The binder covers a mixed surface of strands and loops on a C-type lectin domain of human lymphocyte antigen 75, where acidic and basic side chains lie among small polar and hydrophobic ones. It is an antibody Fv with one heavy and one light chain. All structures and binding outcomes described here are computational predictions, and none has been measured in an experiment.

Target sequence: QFGSCYQFNTQTALSWKEAYVSCQNQGADLLSINSAAELTYLKEKEGIAKIFWIGLNQLYSARGWEWSDHKPLNFLNWDPDRPSAPTIGGSSCARMDAESGLWQSFSCEAQLPYVCR

Starting Fv: VH: EVQLLESGGGLVQPGGSLRLSCAASGFTISDYAMSWVRQAPGKGLEWVSSIEAYEGTTYYADSVKGRFTISRDNSKNTLYLQMNSLRAEDTAVYYCARSTPDIGGYLDALDVWGQGTTVTVSS VL: QAVLTQPASLSASPGASASLTCTLRSGISVDRRRIYWYQQKPGSPPQYLLRYLSDSAKQQGSGVPSRFSGSKDASANAGILLISGLQSEDEADYYCMIILNDRGVFGGGTKLTVL

In silico complex, binder last:
């Protein structure tokens, strides 16, 4: 769908960087979400984890938020109070709540399910 | 079996200090956002402070910022509120509360509350 | 200017419904914002009732009866707690809360009397 195959890693929880490496080792990238239609598909996907890592990150603060697959950041769906106010070493990675479709900045060290594409 | 138990309240003079403790059981405190909420006699609820899960980012109400410090000791599974430069308006029941993990790590619905500990600041 | 405004009191009859409002200050939209509700009975700590973002993104507190439900009135910029089939034990104080810039903000509370 949307020109790609999705891999939904619902049984494994990894830190953001570990999830990034896992996707790369499979020849894929951590999920980027590039349209409202794609967001809707993910929200309605049966068996998707309730909360999961997406490829949005601010690990290189000089560049701001960016997708790890380097696609343009032209579609946004942040939770109203997110991303959190900038803190050094704070929440530099993003996760998605599948039920609401909203994105939240979060600690990159948290272990979450993830989606590769 | 999830429980929170506050302690450390008491009578203190204005300008004094007090440390509240909140012992958590049935869950690992560092996996959740934790909060202090107070209620002055006959008044409503006032959020005081929160600490996020994991990296432990802290937030404070303007009324207490610079005087109160929230912290936790993960080895004791205990949340603390260090209260300095106490004022009469700090008199309240202080509740410890845990956020639901549904949004995870951030302040969210306060789904578990302790019984509260009373702080009285009076000459 | 209070961030959240709740009526101080409300009365309703057993078996009826009560609609408790939580109005956000101008400049803070109820749209795409979670509204949290708590019940407090005298001498007891507050109890979490529910959180409401939308009909597809809501959460009932553990053990909270389904006769408690949340909604929003966008034209009034308000969250709403509906309590149907009122029982005498529903007599309590009810607080709404939002999270604004990672800080909790409570309303002033509504005392519900069941007569």
């Amino acid at each position: 769908q949307f020109g790609s195959c999705y891999q939904f890693n619902t049984q494994t929880a990894l830190s953001w960087k570990e999830a990034y490496v896992s996707c790369q080792n499979q020849g894929a990238d951590l999920l980027s979400i590039n349209s409202a239609a794609e967001l809707t598909y993910l929200k309605e996907k049966e068996g998707i984890a309730k909360i999961f890592w997406i490829g949005l990150n601010q690990l290189y603060s000089a560049r701001g938020w960016e997708w790890s697959d380097h696609k343009p950041l032209n579609f946004l769906n942040w939770d109203p109070d997110r991303p959190s106010a900038p803190t050094i070493g704070g929440s530099s990675c993003a996760r998605m709540d599948a039920e609401s479709g909203l994105w939240q900045s979060f600690s990159c060290e948290a272990q979450l399910p993830y989606v590769c594409r | 079996e999830v429980q929170l138990l506050e302690s450390g309240g008491g009578l203190v003079q204005p300008g004094g200090s007090l440390r509240l403790s909140c012992a958590a059981s049935g869950f690992t405190i560092s996996d959740y956002a934790m909060s202090w909420v107070r209620q002055a006699p006959g008044k409503g609820l006032e959020w005081v402070s929160s600490i996020e899960a994991y990296e432990g980012t802290t937030y404070y109400a303007d009324s207490v910022k610079g005087r109160f410090t929230i912290s936790r000791d993960n080895s004791k599974n205990t949340l603390y509120l260090q209260m300095n430069s106490l004022r009469a308006e700090d008199t309240a029941v202080y509740y410890c509360a845990r956020s639901t993990p549904d949004i995870g790590g951030y302040l969210d619905a306060l789904d578990v509350w302790g019984q509260g500990t009373t702080v009285t600041v009076s000459s | 200017q209070a961030v959240l405004t709740q009526p101080a009191s409300l009365s309703a009859s057993p078996g009826a419904s009560a609609s408790l409002t939580c109005t956000l200050r101008s400049g803070i939209s109820v749209d795409r914002r979670r509204i949290y509700w708590y019940q407090q009975k005298p001498g007891s700590p507050p109890q979490y009732l529910l959180r409401y973002l939308s009909d597809s993104a809501k959460q009932q507190g553990s053990g909270v009866p389904s006769r408690f439900s949340g909604s929003k009135d966008a034209s009034a910029n308000a969250g709403i707690l509906l309590i149907s089939g009122l029982q005498s034990e529903d007599e309590a104080d009810y607080y709404c809360m939002i999270i604004l810039n990672d800080r909790g903000v409570f309303g002033g509370g509504t005392k519900l009397t069941v007569l």

Numbering is sequential along each chain. Binder residues are marked heavy or light, and all others belong to the target. In the starting model, light R33 forms a salt bridge with D81, light R34 with D79 and D97, and light D102 with R82. In CDR-H3, heavy D102 pairs with K50, the loop backbone hydrogen bonds to R95, and heavy Y106 lies against R82, S105 and F106. Each trial modifies the best design so far, called the template, and is compared with it.

## Trial 1: heavy T57R, heavy G104P and light A57S

Heavy T57 in CDR-H2 has no lasting target contact, heavy G104 in CDR-H3 hydrogen bonds to R95 through its backbone, and light A57 in CDR-L2 rests against S100. Together, the replacements make predicted binding much stronger, and the variant becomes the template.

Heavy R57 hydrogen bonds to the backbone of A85, heavy P104 keeps the bond to R95, and light S57 touches both E99 and S100. A few neighbouring contacts are lost, including the backbone bond from heavy I103 to R95. The reach of arginine and the rigidity of proline may both help, but this trial cannot separate their contributions.

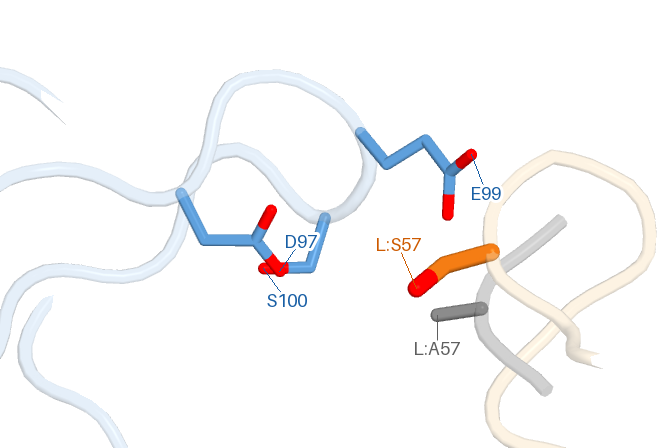
Light A57S beside target D97, E99 and S100, with the old side chain in gray, the new one in orange and target residues in blue. Throughout, dashed lines are the polar contacts of just the one model drawn; only those that persist from model to model count as bonds in the text.

## Trial 2: heavy I103L and light D31G

Heavy I103 in CDR-H3 only grazes K50, I51, R95, D97 and Q104, while light D31 in CDR-L1 makes no persistent contact. Introducing both replacements slightly raises the predicted affinity, and both are carried forward.

Heavy L103 settles against D97, and light G31 still does not engage the target. Leucine branches farther from the backbone and may fit a little better, or removing a negative charge from a loop that faces target aspartates may help.

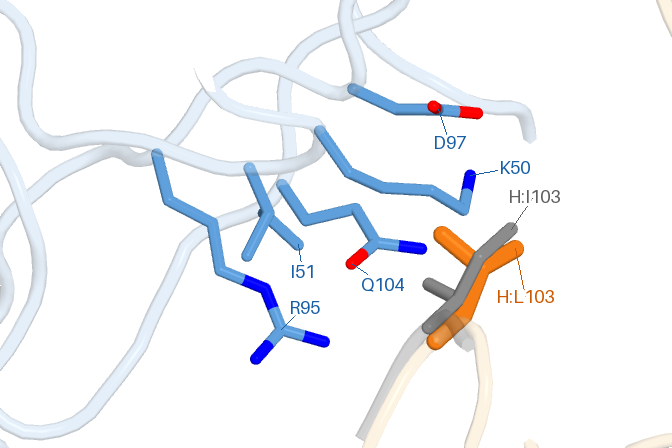
Heavy I103L among target K50, I51, R95, D97 and Q104.

## Trial 3: heavy L103I and light S57A

Heavy L103, which contacts D97, and light S57, which contacts E99 and S100, return to their starting identities. The variant keeps about the same computed affinity, and the template is unchanged.

Heavy I103 again makes only glancing contacts, whereas light A57 reaches the same two residues as serine. Unless the effects cancel, neither the leucine's shape nor the serine's hydroxyl appears to matter much.

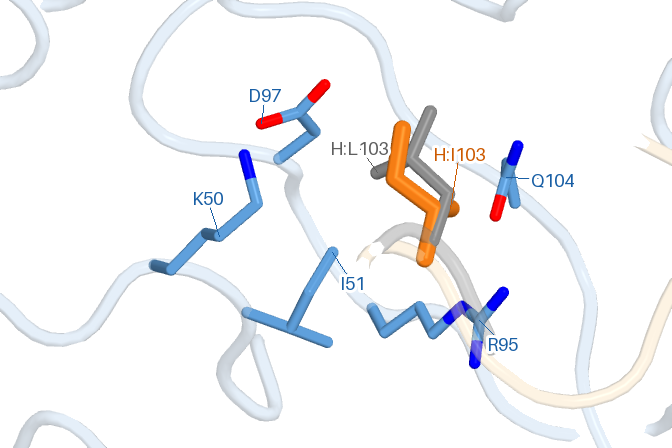
Heavy L103I among target K50, I51, R95, D97 and Q104.

## Trial 4: heavy D102S

Heavy D102 in CDR-H3 lies against K50, its salt bridge partner in the starting model. The serine variant is predicted to be affinity-lowering and is set aside.

Heavy S102 holds no stable contact, and new contacts from heavy Y54 to S107 and E109 do not compensate. Serine probably lacks both the reach and the charge to engage the lysine.

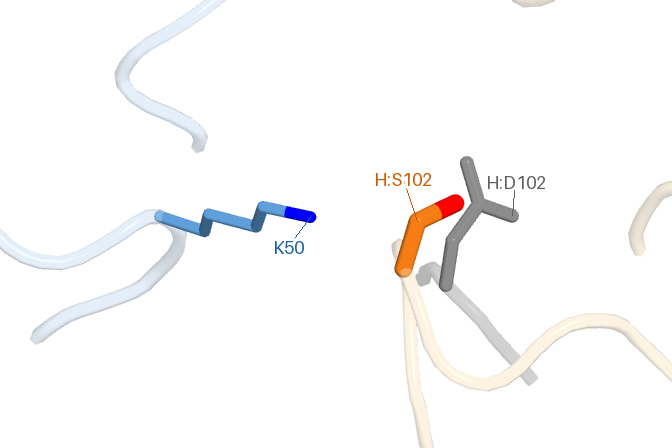
Heavy D102S beside target K50.

## Trial 5: light R34N

Light R34 in CDR-L1 forms salt bridges with both D79 and D97. Replacing it with asparagine is a large downgrade to modelled binding, so the arginine stays.

Light N34 merely brushes D81. Other contacts also disappear: heavy D102 with K50, heavy L103 with D97, and light N101 with D81, although a few new ones form. A short, neutral amide evidently cannot span the two carboxylates, and the wider changes suggest that this arginine helps to position both chains.

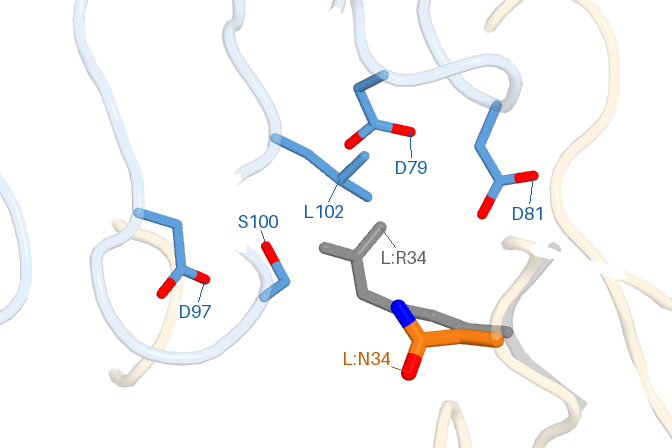
Light R34N with target D79, D81, D97, S100 and L102.

## Trial 6: light R33N

The adjacent light R33 lies along P80 and pairs with D81. Asparagine here makes predicted binding much weaker, and the template is retained.

The variant cannot be placed on the target with confidence, so its contacts are unknown. Loss of the charge pair and of the long side chain against the proline is a plausible cause.

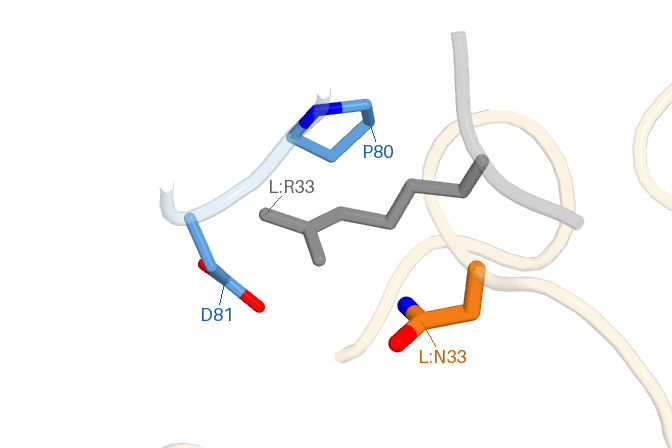
Light R33N beside target P80 and D81.

## Trial 7: heavy P104G

Heavy P104, whose backbone hydrogen bonds to R95, reverts to glycine. Introducing this replacement sharply lowers the computed affinity, and proline is kept.

Heavy G104 only skims I51 and R95. Heavy L103 takes over a backbone bond to R95 but loses its contact with D97. This reversion isolates one replacement from trial 1 and supports a substantial role for the proline, probably because its ring holds CDR-H3 in a shape that suits the target.

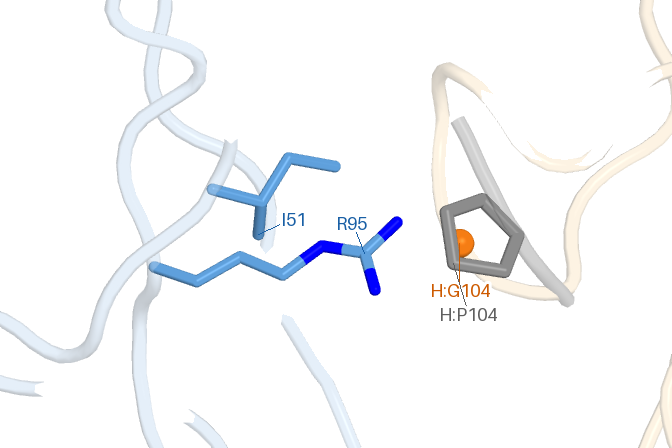
Heavy P104G beside target I51 and R95.

## Trial 8: heavy E55D

Heavy E55 in CDR-H2 makes only marginal contact with S107 in the template. The aspartate variant keeps roughly the same predicted affinity and is not adopted.

Heavy D55 hydrogen bonds to S107, and heavy Y106 gains a hydrogen bond to S91. These bonds may add little because they replace similar ones to water.

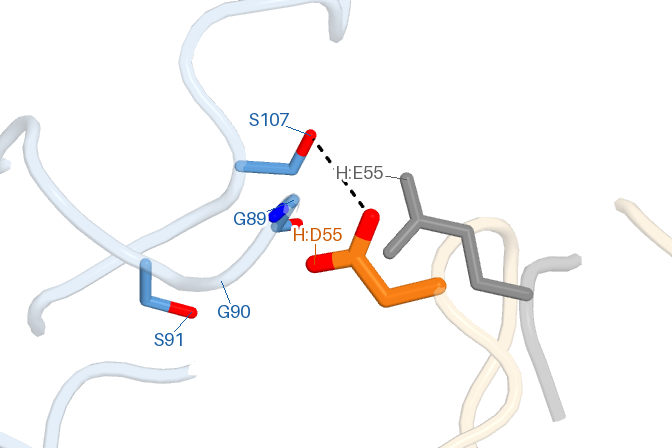
Heavy E55D with target G89, G90, S91 and S107.

## Trial 9: heavy T100S

Heavy T100, near the start of CDR-H3, has no regular contact with the target. The serine variant is predicted to be slightly affinity-enhancing and becomes the template.

Heavy S100 has no such contact either, so the interface does not explain the gain. Removing a methyl group might ease the conformation of the loop.

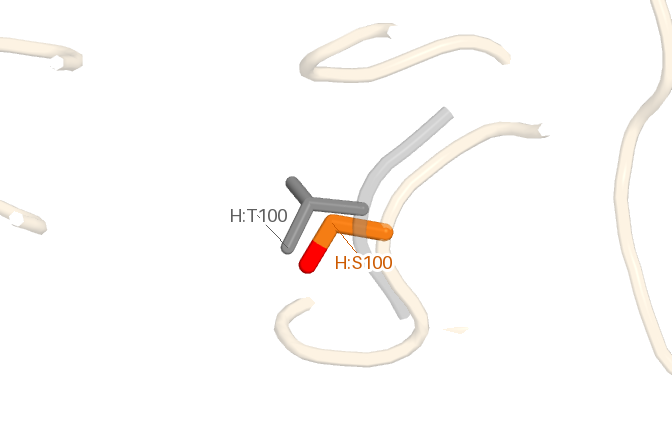
Heavy T100S, with no target residue close enough to be drawn.

## Trial 10: heavy E52D

Heavy E52 in CDR-H2 also lacks a lasting target contact. Shortening it to aspartate is an upgrade to modelled binding, and the replacement enters the template.

Heavy D52 does not engage the target itself, but nearby heavy Y54 now rests against F106 and S107. The effect is probably indirect, with the shorter acid allowing the loop to present its tyrosine more closely.

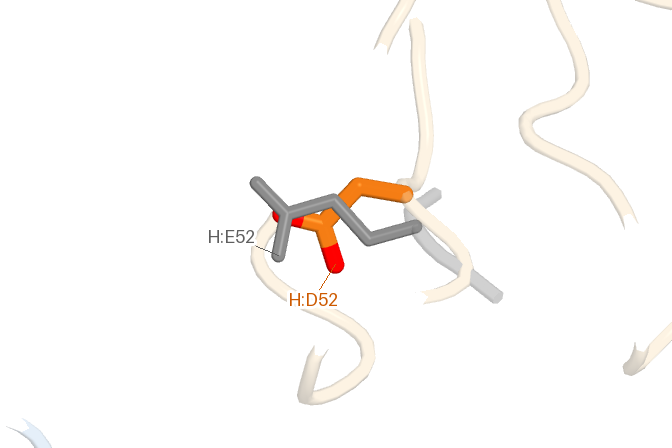
Heavy E52D, with no target residue near enough to appear.

## Trial 11: heavy L103Q, light N101Y and light D102E

Heavy L103 contacts D97. In CDR-L3, light N101 hydrogen bonds to D81 through its backbone, and light D102 pairs with R82. The three replacements leave predicted binding essentially no different, and the template stands.

Heavy Q103 hydrogen bonds to D97 and Q104, light Y101 keeps the backbone bond and adds packing against D81, and light E102 preserves the salt bridge. However, heavy D102 loses its packing against K50 and comes close to the like charges of D97 and E99, while heavy Y54 loses contact with S107. Gains and losses may offset one another.

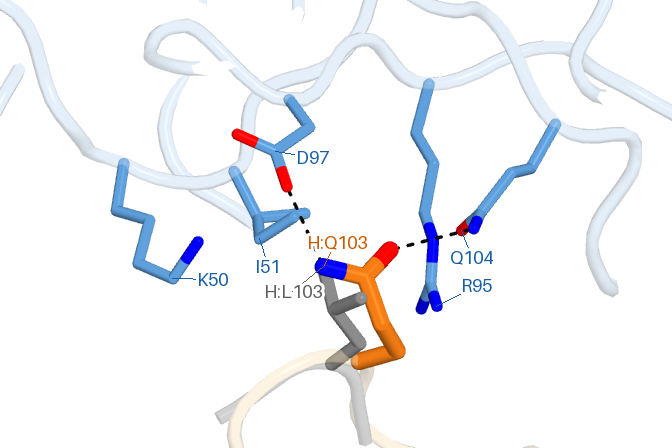
Heavy L103Q among target K50, I51, R95, D97 and Q104.

## Trial 12: light S57E, light L100H and light N101R

Light S57 sits against E99 and S100, light L100 in CDR-L3 grazes D81, and light N101 makes its backbone bond to D81. Introducing these replacements greatly lowers the expected affinity, and none is kept.

No reliable binding arrangement emerges. Repulsion between light E57 and target E99 is one possibility, but the two CDR-L3 replacements could also be responsible.

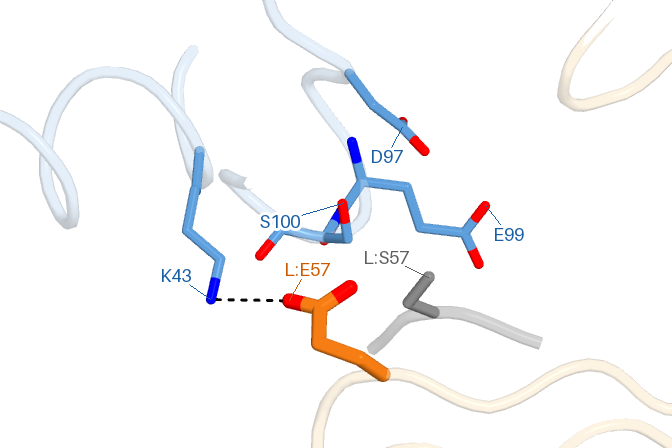
Light S57E with target K43, D97, E99 and S100.

## Trial 13: heavy Y54V, heavy E55D and heavy L103I

In the template, heavy Y54 covers F106 and S107, heavy E55 touches T87, and heavy L103 touches D97. The variant approximately keeps its predicted affinity and does not displace the template.

Heavy V54 retains only F106, heavy D55 still meets T87, and heavy I103 just brushes R95 and Q104. Heavy D102 trades packing against K50 for a backbone bond and approaches the like-charged E99, which gains a salt bridge with light R51. These positions seem tolerant, although the new bridge could mask a loss.

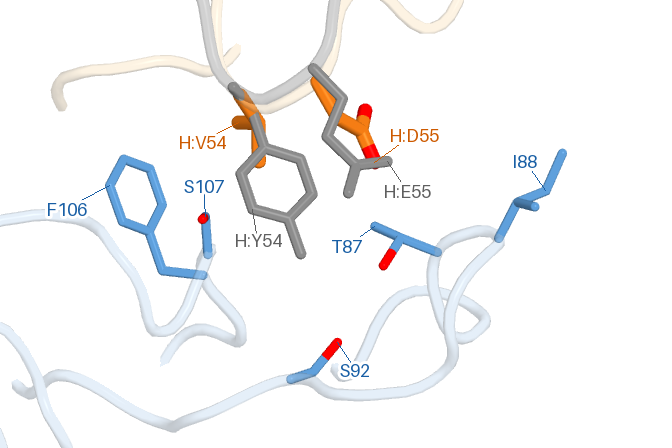
Heavy Y54V and heavy E55D with target T87, I88, S92, F106 and S107.

## Trial 14: light R32I and light R34Y

Light R32 in CDR-L1 hydrogen bonds to the backbone of W78, and light R34 pairs with D79. The double variant is computed to be strongly affinity-lowering and is discarded.

Its position on the target is too uncertain for contacts to be assigned. Removing two positive charges opposite an acidic loop is the likely cause, in agreement with trial 5, but the share due to light R32I is unknown.

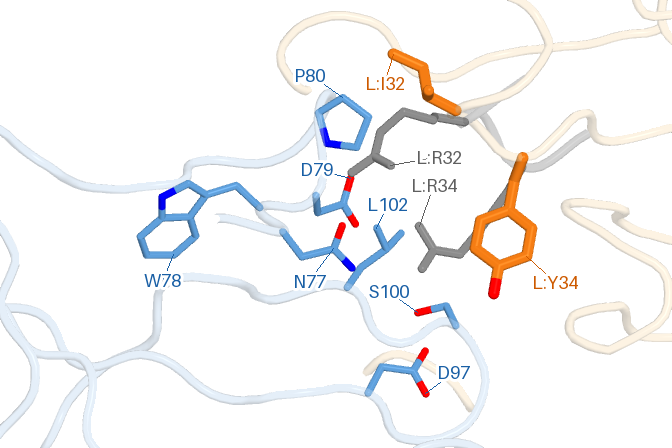
Light R34Y and light R32I with target N77, W78, D79, P80, D97, S100 and L102.

## The resulting design

The best design overall is the template established in trial 10. It carries heavy E52D, T57R, T100S, I103L and G104P, together with light D31G and A57S. Its predicted binding is much stronger than that of the starting Fv, and its interface is modelled with confidence.

Final Fv: VH: EVQLLESGGGLVQPGGSLRLSCAASGFTISDYAMSWVRQAPGKGLEWVSSIDAYEGRTYYADSVKGRFTISRDNSKNTLYLQMNSLRAEDTAVYYCARSSPDLPGYLDALDVWGQGTTVTVSS VL: QAVLTQPASLSASPGASASLTCTLRSGISVGRRRIYWYQQKPGSPPQYLLRYLSDSSKQQGSGVPSRFSGSKDASANAGILLISGLQSEDEADYYCMIILNDRGVFGGGTKLTVL

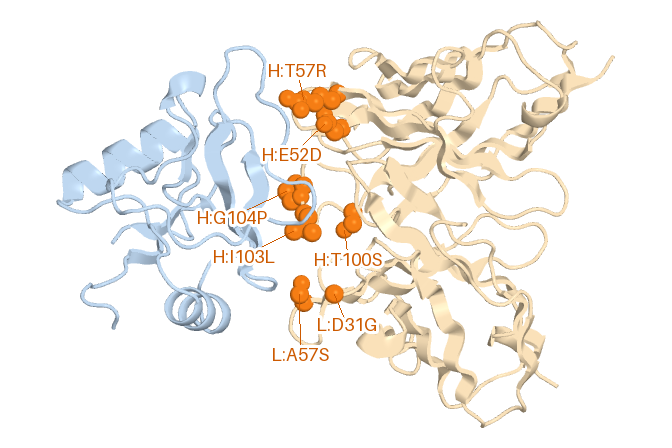
The whole final complex, with the target in pale blue, the binder in pale orange and the side chains that differ from the start as orange spheres.

## What the predictions favor

The predictions favor long, positively charged side chains opposite target D79 and D81, supplied by light R34 and light R33. In CDR-H3, they favor proline over glycine at heavy 104, beside I51 and R95, and aspartate over serine at heavy 102, beside K50. Shorter side chains just outside the contact surface also help, clearly for heavy D52 and slightly for heavy S100.

Heavy Y106 against R82 and F106, an acid at light 102 opposite R82, and the bonds from heavy R57 and light R32 to the target backbone also contribute contacts, although none is tested alone. There appears to be more freedom at heavy 103 (leucine, isoleucine or glutamine), heavy 54 (tyrosine or valine), heavy 55 (either acid) and light 57 (serine or alanine), mostly on the evidence of combined replacements.

The changes to avoid are removing the CDR-L1 arginines that pair with target aspartates, returning heavy 104 to glycine, and giving up the acid beside K50. The combination of glutamate at light 57, histidine at light 100 and arginine at light 101 is also strongly disfavored. On this surface, predicted affinity appears to depend more on matched charges and a well-shaped CDR-H3 than on additional hydrogen bonds.